Fitting a Nanobody to a SprT-like Domain

How does a binder hold on to a largely helical surface where oily and aromatic side chains lie beside charged ones? It must cover the former closely while giving the latter suitable partners. That is the problem posed by this SprT-like domain-containing protein from Pseudomonadota. All structures and binding outcomes here are computed, and none is measured.

The target: MAKARKKLDRLRQLHAWMQSRYATPHPTTLRFVRQCADAHGYVEMYRRKLRITLVQTAPSYHLVMILIHEYAHCMAWGHHKVPKPDHGAEWSLAMGEIYRELYEGDGWRQSCEVKW

The starting nanobody: QVKLQESGGGLVQPGESLTLSCAVSVRDGLVLVMGWYRQAPGKQREMVASIFLGGITKYLDSVKGRFTVSRDNTKNTVKLQMNSLKPEDTAIYYCNAKIIEDSELEQYWGQGTQVTVSS

A model of the two together, with the target as the first chain:
Amino acid sequence: MAKARKKLDRLRQLHAWMQSRYATPHPTTLRFVRQCADAHGYVEMYRRKLRITLVQTAPSYHLVMILIHEYAHCMAWGHHKVPKPDHGAEWSLAMGEIYRELYEGDGWRQSCEVKW
Amino acid sequence: QVKLQESGGGLVQPGESLTLSCAVSVRDGLVLVMGWYRQAPGKQREMVASIFLGGITKYLDSVKGRFTVSRDNTKNTVKLQMNSLKPEDTAIYYCNAKIIEDSELEQYWGQGTQVTVSS
Repeated sequence: MAKARKKLDRLRQLHAWMQSRYATPHPTTLRFVRQCADAHGYVEMYRRKLRITLVQTAPSYHLVMILIHEYAHCMAWGHHKVPKPDHGAEWSLAMGEIYRELYEGDGWRQSCEVKW
Repeated sequence: QVKLQESGGGLVQPGESLTLSCAVSVRDGLVLVMGWYRQAPGKQREMVASIFLGGITKYLDSVKGRFTVSRDNTKNTVKLQMNSLKPEDTAIYYCNAKIIEDSELEQYWGQGTQVTVSS
């Protein structure tokens, strides 16, 4: 119970961080469901917002990867060649930007826990 | 609050192996990336190996094939297996963690462990 709520709160914090860093053409929202027949996550236009849905029973590391993946679709929204999101050039550039920040970016805060 | 505890450094001869280990203790944060940096005297700190929560790794070109990074997501530990060590690998090795806390991405460093490969 407490461990499961902590997992979801961490995913909400990751989503908020991405919202603060990476613009999307429409506002994004995040929700969790217990089960979905065909996927562990997806994004859809819902009430003029991009709603990201994650299947909360999936392992934490999978949900982190899926959330980043779906947020990249939100960043690339409107550049898809089909009615649903695809993995075109704009999605690939968005993914690269996020992962570059995670590995090499300068938006991090430094901690002084141990002297450098 | 966040603490990084390193172990495994030492003095070895060329061709030998070492395993570095680092445990990251964190109360509420999501540890996204863990890894190892090194700094030799007179040089800038450089990334040696990094591993994302989902298992994606990145390596410095000069260590590819010799070093392997791994992580245990349940214990928030990262290890660096260093094989075929060369004098050029001599440096202080620092554990690094990138953590989402309070909707901010923050970076933390260990105190460093010396690795010396005798010539």

Numbering runs sequentially along each chain, with no antibody scheme. At the outset, the binder's CDR1 loop lies over target residues including Lys6, Arg10 and Leu14, CDR2 meets the region around Met65 and Tyr103, and CDR3 reaches Gln13 and Trp17. Every edit is made in the binder, and each design is compared with its parent, the best design so far.

1. Take Leu105→Phe with Tyr108→Glu. Leu105 rests against the target's Trp17, while Tyr108 has no lasting contact. Gain, loss or neutral for binding? A large predicted loss. No reliable pose emerges, so we cannot tell whether the added ring or the added charge is responsible.

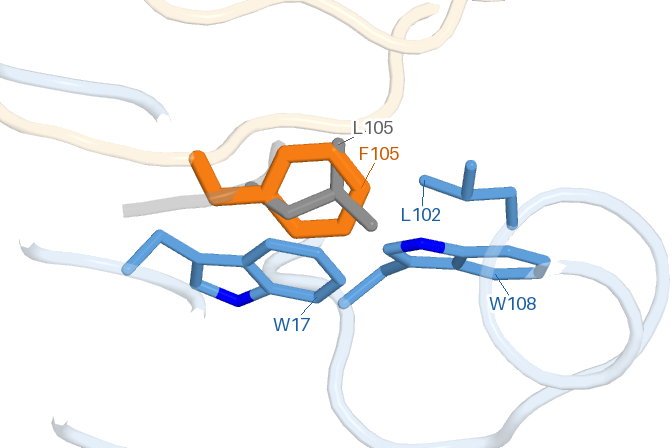
Leu105→Phe overlaid on the parent's pose near target Trp17, Leu102 and Trp108, with the old side chain gray, the new one orange and target residues blue. In every panel, a dashed line is a polar contact in that particular model; the description keeps to bonds found in a majority of the models.

2. Lys58 forms a salt bridge with the target's Glu104, and Leu105 meets its Trp17. Is Lys58→Glu with Leu105→Thr neutral for binding? No, it is predicted to be severely detrimental, and the placement becomes uncertain. Setting acid against acid could be costly, as could shrinking the leucine.

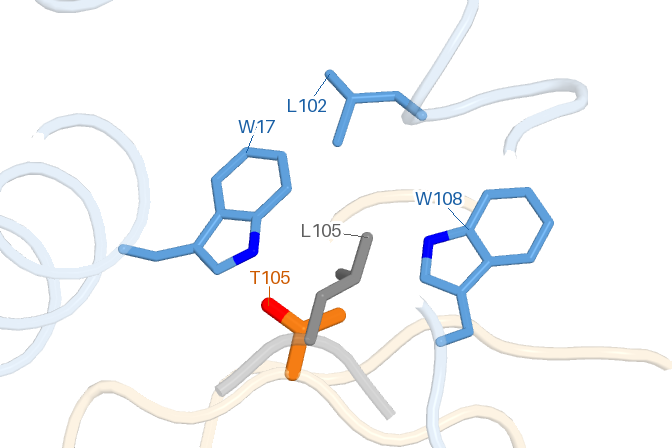
Leu105→Thr overlaid on the parent's pose near target Trp17, Leu102 and Trp108.

3. Leu53 covers the target's Tyr61 and Val64, and Leu105 its Trp17. Would Leu53→Ala with Leu105→Phe make a stronger or a weaker candidate? Far weaker, the prediction says, with no trustworthy pose. Alanine offers less oily surface, but phenylalanine at 105 also featured in an earlier loss, so either may be at fault.

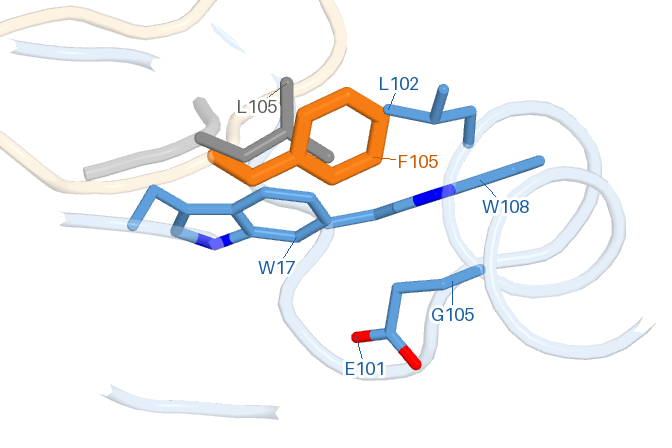
Leu105→Phe near target Trp17, Leu102 and Trp108.

4. Lys98 only grazes the target's Leu102 and Tyr103, while Leu105 lies against its Trp17. How should we label Lys98→Tyr with Leu105→Met: gain, loss or neutral? A heavy computed loss. Methionine preserves the oily character, yet the complex cannot be placed with confidence, leaving the cause open. The starting design remains the parent.

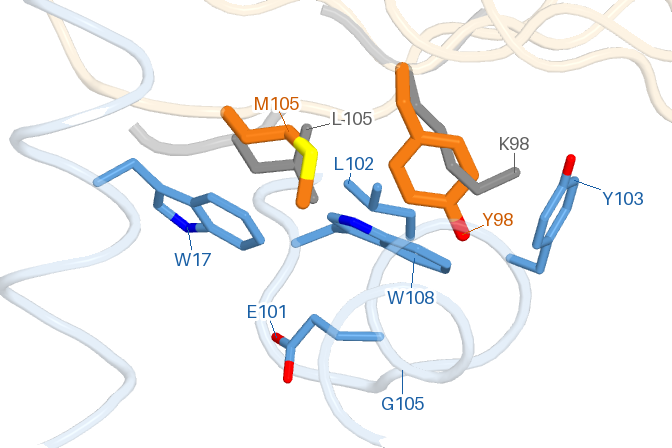
Leu105→Met and Lys98→Tyr overlaid on the parent's pose near target Trp17, Leu102 and Tyr103.

5. Phe52 spreads across the target's Val64, Met65, Ile68, Tyr99, Leu102 and Tyr103. Is Phe52→Leu a neutral edit? No, it is predicted to be beneficial, and it is carried forward. Leucine keeps Met65, Tyr99 and Tyr103. The binder's Leu32 now reaches target Leu102, though its Arg27 loses a backbone hydrogen bond to target Lys6 and its Val33 leaves target Tyr103. Perhaps the smaller side chain lets the surrounding loops settle better: touching more residues need not mean fitting them well.

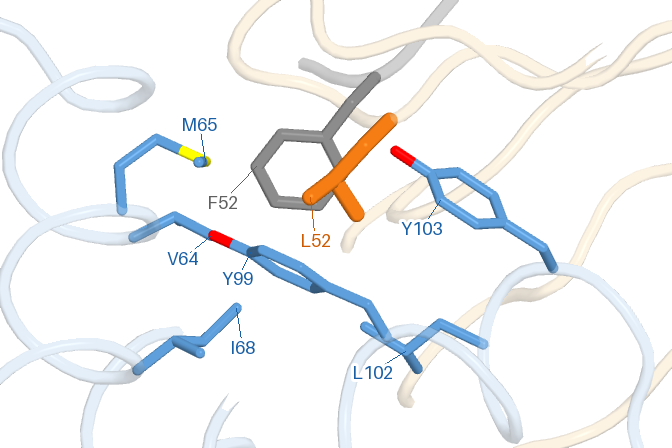
Phe52→Leu among target Val64, Met65, Ile68, Tyr99, Leu102 and Tyr103.

6. Lys98 now leans on the target's Leu102, and Ser103 brushes its Gln13, Ala16 and Trp17. Stronger or weaker with Lys98→Pro and Ser103→Val? Much weaker, by prediction, and without a dependable pose. Proline removes a backbone hydrogen-bond donor and valine adds branching, so either might distort CDR3.

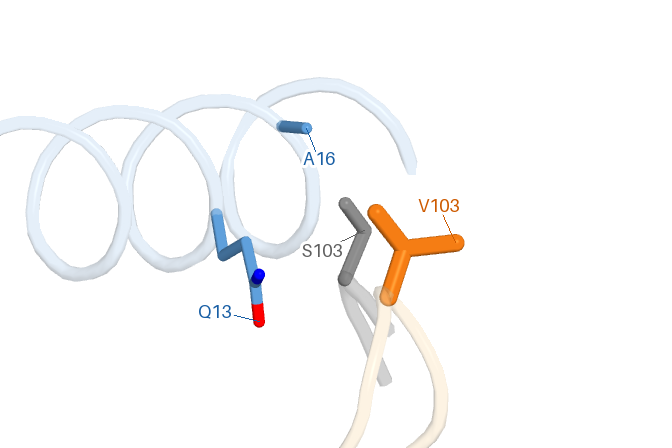
Ser103→Val overlaid on the parent's pose beside target Gln13 and Ala16.

7. Leu30 sits against the target's Arg10, Leu14 and Val64, and Leu53 against its Tyr61 and Val64. Are Leu30→Ile and Leu53→Ile together a gain, a loss or neutral? Neutral in the model, so the parent stays. Both isoleucines retain those partners, suggesting that these spots accept a different branching pattern when size and oiliness are preserved.

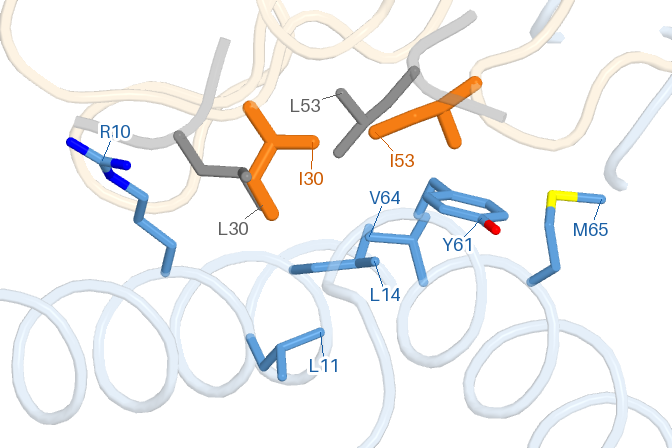
Leu30→Ile and Leu53→Ile near target Arg10, Leu14, Tyr61 and Val64.

8. Asp28 pairs its charge with the target's Lys6, and Leu105 touches its Trp17. Does Asp28→Gln with Leu105→Phe leave binding unchanged? No, the predicted harm is large. Gln28 makes a backbone hydrogen bond to target Arg10, but the salt bridge is gone. Phe105 meets target Gln13, Trp17 and Trp108, and its backbone bonds to that of target Arg109. Meanwhile the binder's Leu32 changes partners, and its Leu30 leaves target Leu14 and Val64. The new CDR3 contacts may come at the expense of CDR1's fit.

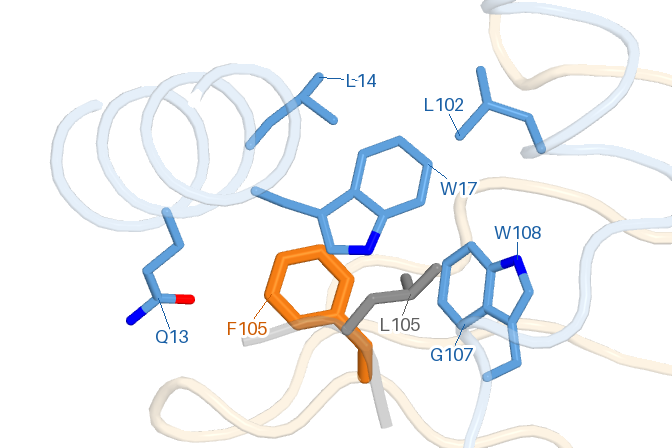
Leu105→Phe near target Gln13, Trp17 and Trp108.

9. Ser50 nestles against the target's Tyr103, and the binder's Glu101 skims target Gln13. Would Ser50→Thr with Glu101→Trp bind more strongly or more weakly? Far more weakly, we predict. Both edits add bulk, so crowding is plausible, but no credible pose is available to locate it.

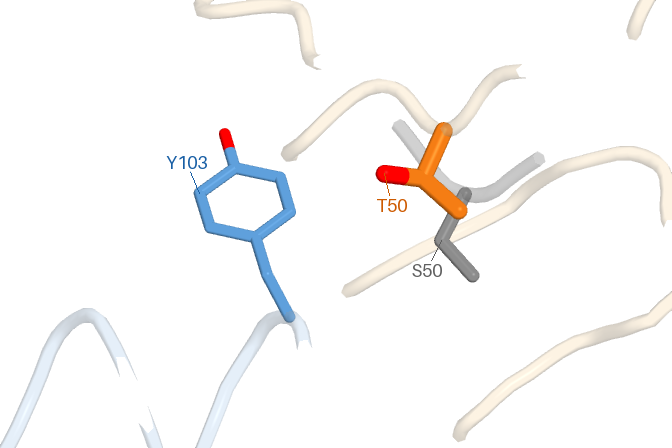
Ser50→Thr beside target Tyr103.

10. Consider Leu30→Val with Leu53→Trp. Leu30 touches the target's Arg10, Leu14 and Val64, and Leu53 its Tyr61 and Val64. Gain, loss or neutral? A large modelled loss, with a shifted pose. Val30 keeps only Arg10, Trp53 trades Tyr61 for Met65, and the binder's Leu32 takes up Leu14. Valine may be too short, tryptophan too bulky, or both.

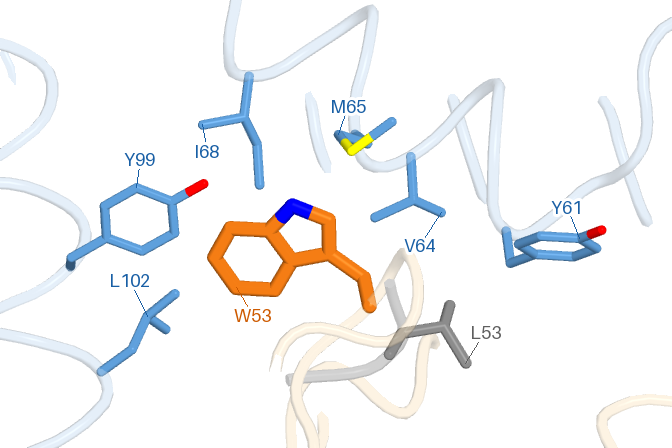
Leu53→Trp near target Tyr61, Val64 and Met65.

11. Thr57 has only a glancing contact with the target's Tyr103, while Lys98 rests on its Leu102. Is Thr57→Ser with Lys98→Pro neutral? No, it is expected to be very detrimental, and the pose is unresolved. Proline at 98 has now accompanied two large losses, which makes it the likelier cause, though it has not been tested alone.

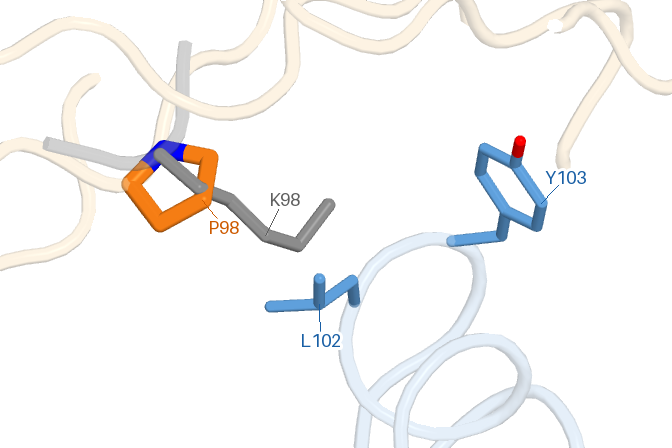
Lys98→Pro overlaid on the parent's pose near target Leu102 and Tyr103.

12. Leu53 lies across the target's Tyr61 and Val64, and Gln107 has no consistent partner. Do Leu53→Pro and Gln107→Asn give a stronger or a weaker candidate? Stronger, the computation suggests, and both edits enter the parent. Pro53 keeps the same partners, Asn107 just reaches target Asp106, and the binder's Ile56 leaves target Tyr99. Proline may steady CDR2 while still supplying a nonpolar surface, but we cannot divide the credit.

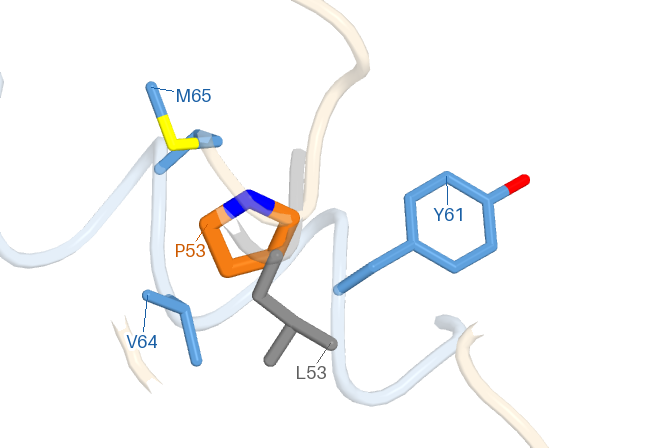
Leu53→Pro near target Tyr61, Val64 and Met65.

13. Thr57 grazes the target's Tyr103, and the binder's Glu104 grazes target Trp17. Would you call Thr57→Pro with Glu104→Gln a gain, a loss or neutral? A predicted gain, and both are kept. The new side chains remain just as peripheral. Elsewhere, however, the binder's Ser50 hydrogen-bonds to the backbone of target Tyr103, and its Lys98 bonds to the backbone of target Leu102 and touches Gly105. The benefit seems indirect, perhaps through loop shape or the removal of a charge.

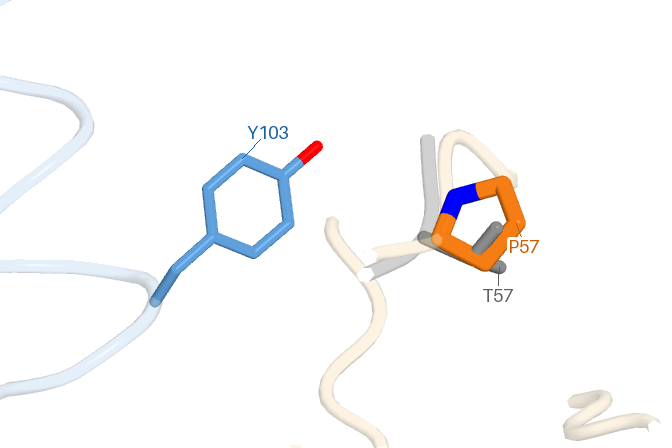
Thr57→Pro beside target Tyr103.

14. Leu30 contacts the target's Arg10, Leu14 and Val64, and Val33 its Leu102. Is binding indifferent to Leu30→Tyr with Val33→Leu? No, it suffers greatly in the prediction. Leu33 adds target Tyr103, but Tyr30 and the binder's Leu32 both lose target Leu14. Hydrogen bonds from binder Asp28 to target Arg10 and from binder Ser50 to target Tyr103 also vanish. The extra bulk probably unseats neighbouring residues.

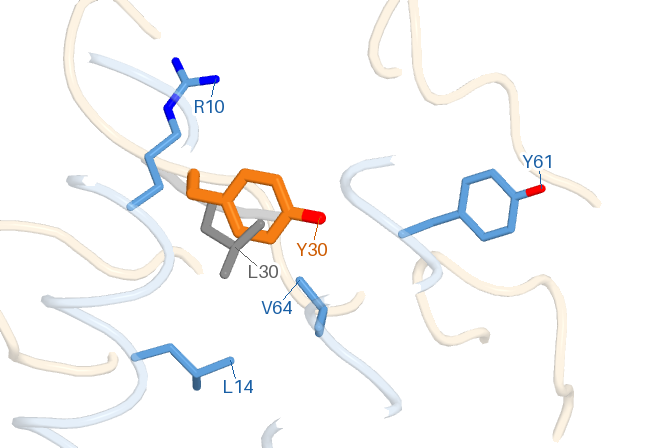
Leu30→Tyr near target Arg10, Leu14, Tyr61 and Val64.

15. Val33 touches the target's Leu102. Is Val33→Asn a stronger or a weaker candidate? Neither: it is computed to be about equivalent, and is not kept. Asn33 stays against Leu102 and hydrogen-bonds to its backbone, while the binder's Leu32 loses that residue. A polar gain may be offsetting a nonpolar loss.

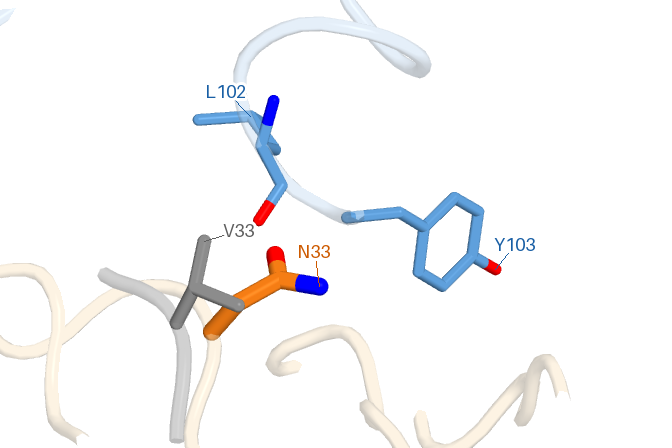
Val33→Asn near target Leu102 and Tyr103.

16. Gly54 scarcely reaches the target's Tyr61 and Met65. Is Gly54→Leu a gain, a loss or neutral? Neutral by prediction, so the parent stands. Leu54 settles against target Tyr61, His62 and Met65, but the binder's Leu32 comes off target Leu14. There appears to be room here, with no net reward for filling it.

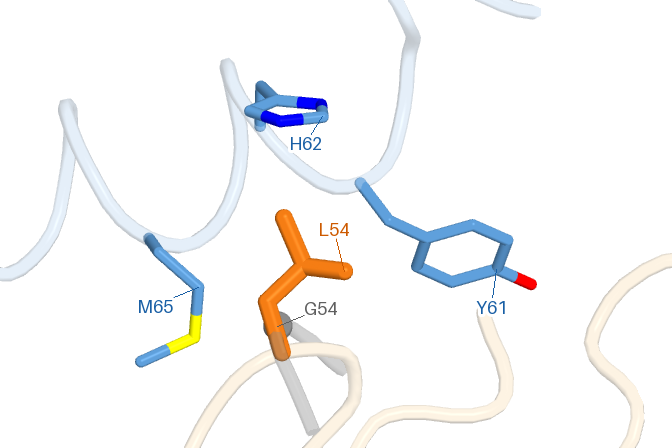
Gly54→Leu near target Tyr61, His62 and Met65.

17. Leu52 now touches the target's Met65, Tyr99, Leu102 and Tyr103, and Leu105 its Trp17. Is Leu52→Val with Leu105→Tyr neutral? No, it is modelled as strongly detrimental. Val52 retains only the tyrosines, while Tyr105 keeps Trp17, touches Leu102 and bonds to its backbone. Backbone hydrogen bonds appear elsewhere, but the binder's Pro53 leaves target Tyr61 and Met65, and its Ser50 loses the bond to target Tyr103. Loosened CDR2 packing plausibly outweighs the additions, though either edit could cause it.

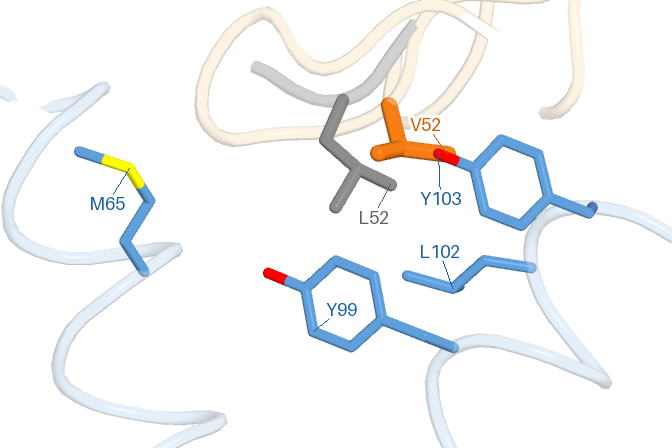
Leu52→Val near target Met65, Tyr99, Leu102 and Tyr103.

18. Leu105 rests on the target's Trp17. Would Leu105→Gln be stronger or weaker? Weaker, the model indicates, and the parent is retained. Gln105 still touches Trp17, and the binder's Gly29 gains a backbone bond to target Arg10. However, binder Lys98 loses its bond to target Leu102 and its contact with Gly105, and binder Ser103 loses its backbone bond to target Gln13. Leucine's particular shape and oiliness probably help position the whole CDR3 loop.

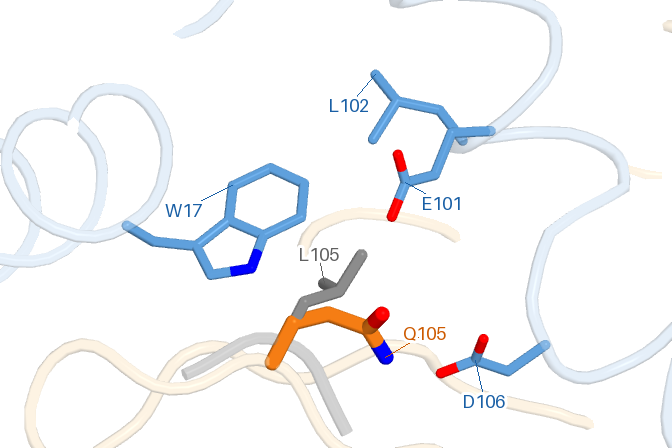
Leu105→Gln near target Trp17, Glu101, Leu102 and Asp106.

The best design overall is design 13, carrying Phe52→Leu, Leu53→Pro, Thr57→Pro, Glu104→Gln and Gln107→Asn. It is predicted to bind far better than the start, with a confidently modelled interface.

Its sequence: QVKLQESGGGLVQPGESLTLSCAVSVRDGLVLVMGWYRQAPGKQREMVASILPGGIPKYLDSVKGRFTVSRDNTKNTVKLQMNSLKPEDTAIYYCNAKIIEDSQLENYWGQGTQVTVSS

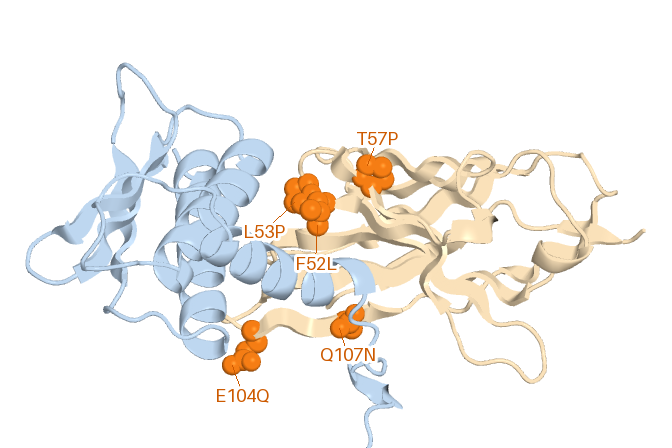
The final complex, with the target pale blue, the binder pale orange and the side chains that differ from the start as orange spheres.

What, then, does this target want? The predictions favor medium-sized aliphatic side chains on its oily patches: binder Leu30 and Leu32 over target Leu14, Ile100 and Leu105 against target Trp17, and Leu52 among target Met65, Tyr99, Leu102 and Tyr103. At binder position 53, proline, leucine or isoleucine suits target Tyr61 and Val64. Around these, the favored design keeps salt bridges from binder Asp28 to target Lys6 and from binder Lys58 to target Glu104, with binder Ser50 and Lys98 bonding to the target backbone at Tyr103 and Leu102.

The predictions argue against replacing Leu105, since every design that does so fares worse, although only glutamine is tested alone. Paired edits also counsel caution over aromatics at binder positions 30 and 53, valine at 30 or 52, proline at 98, and breaking either salt bridge. Asn33 and Leu54 are each tolerated, but their added contacts bring no predicted advantage.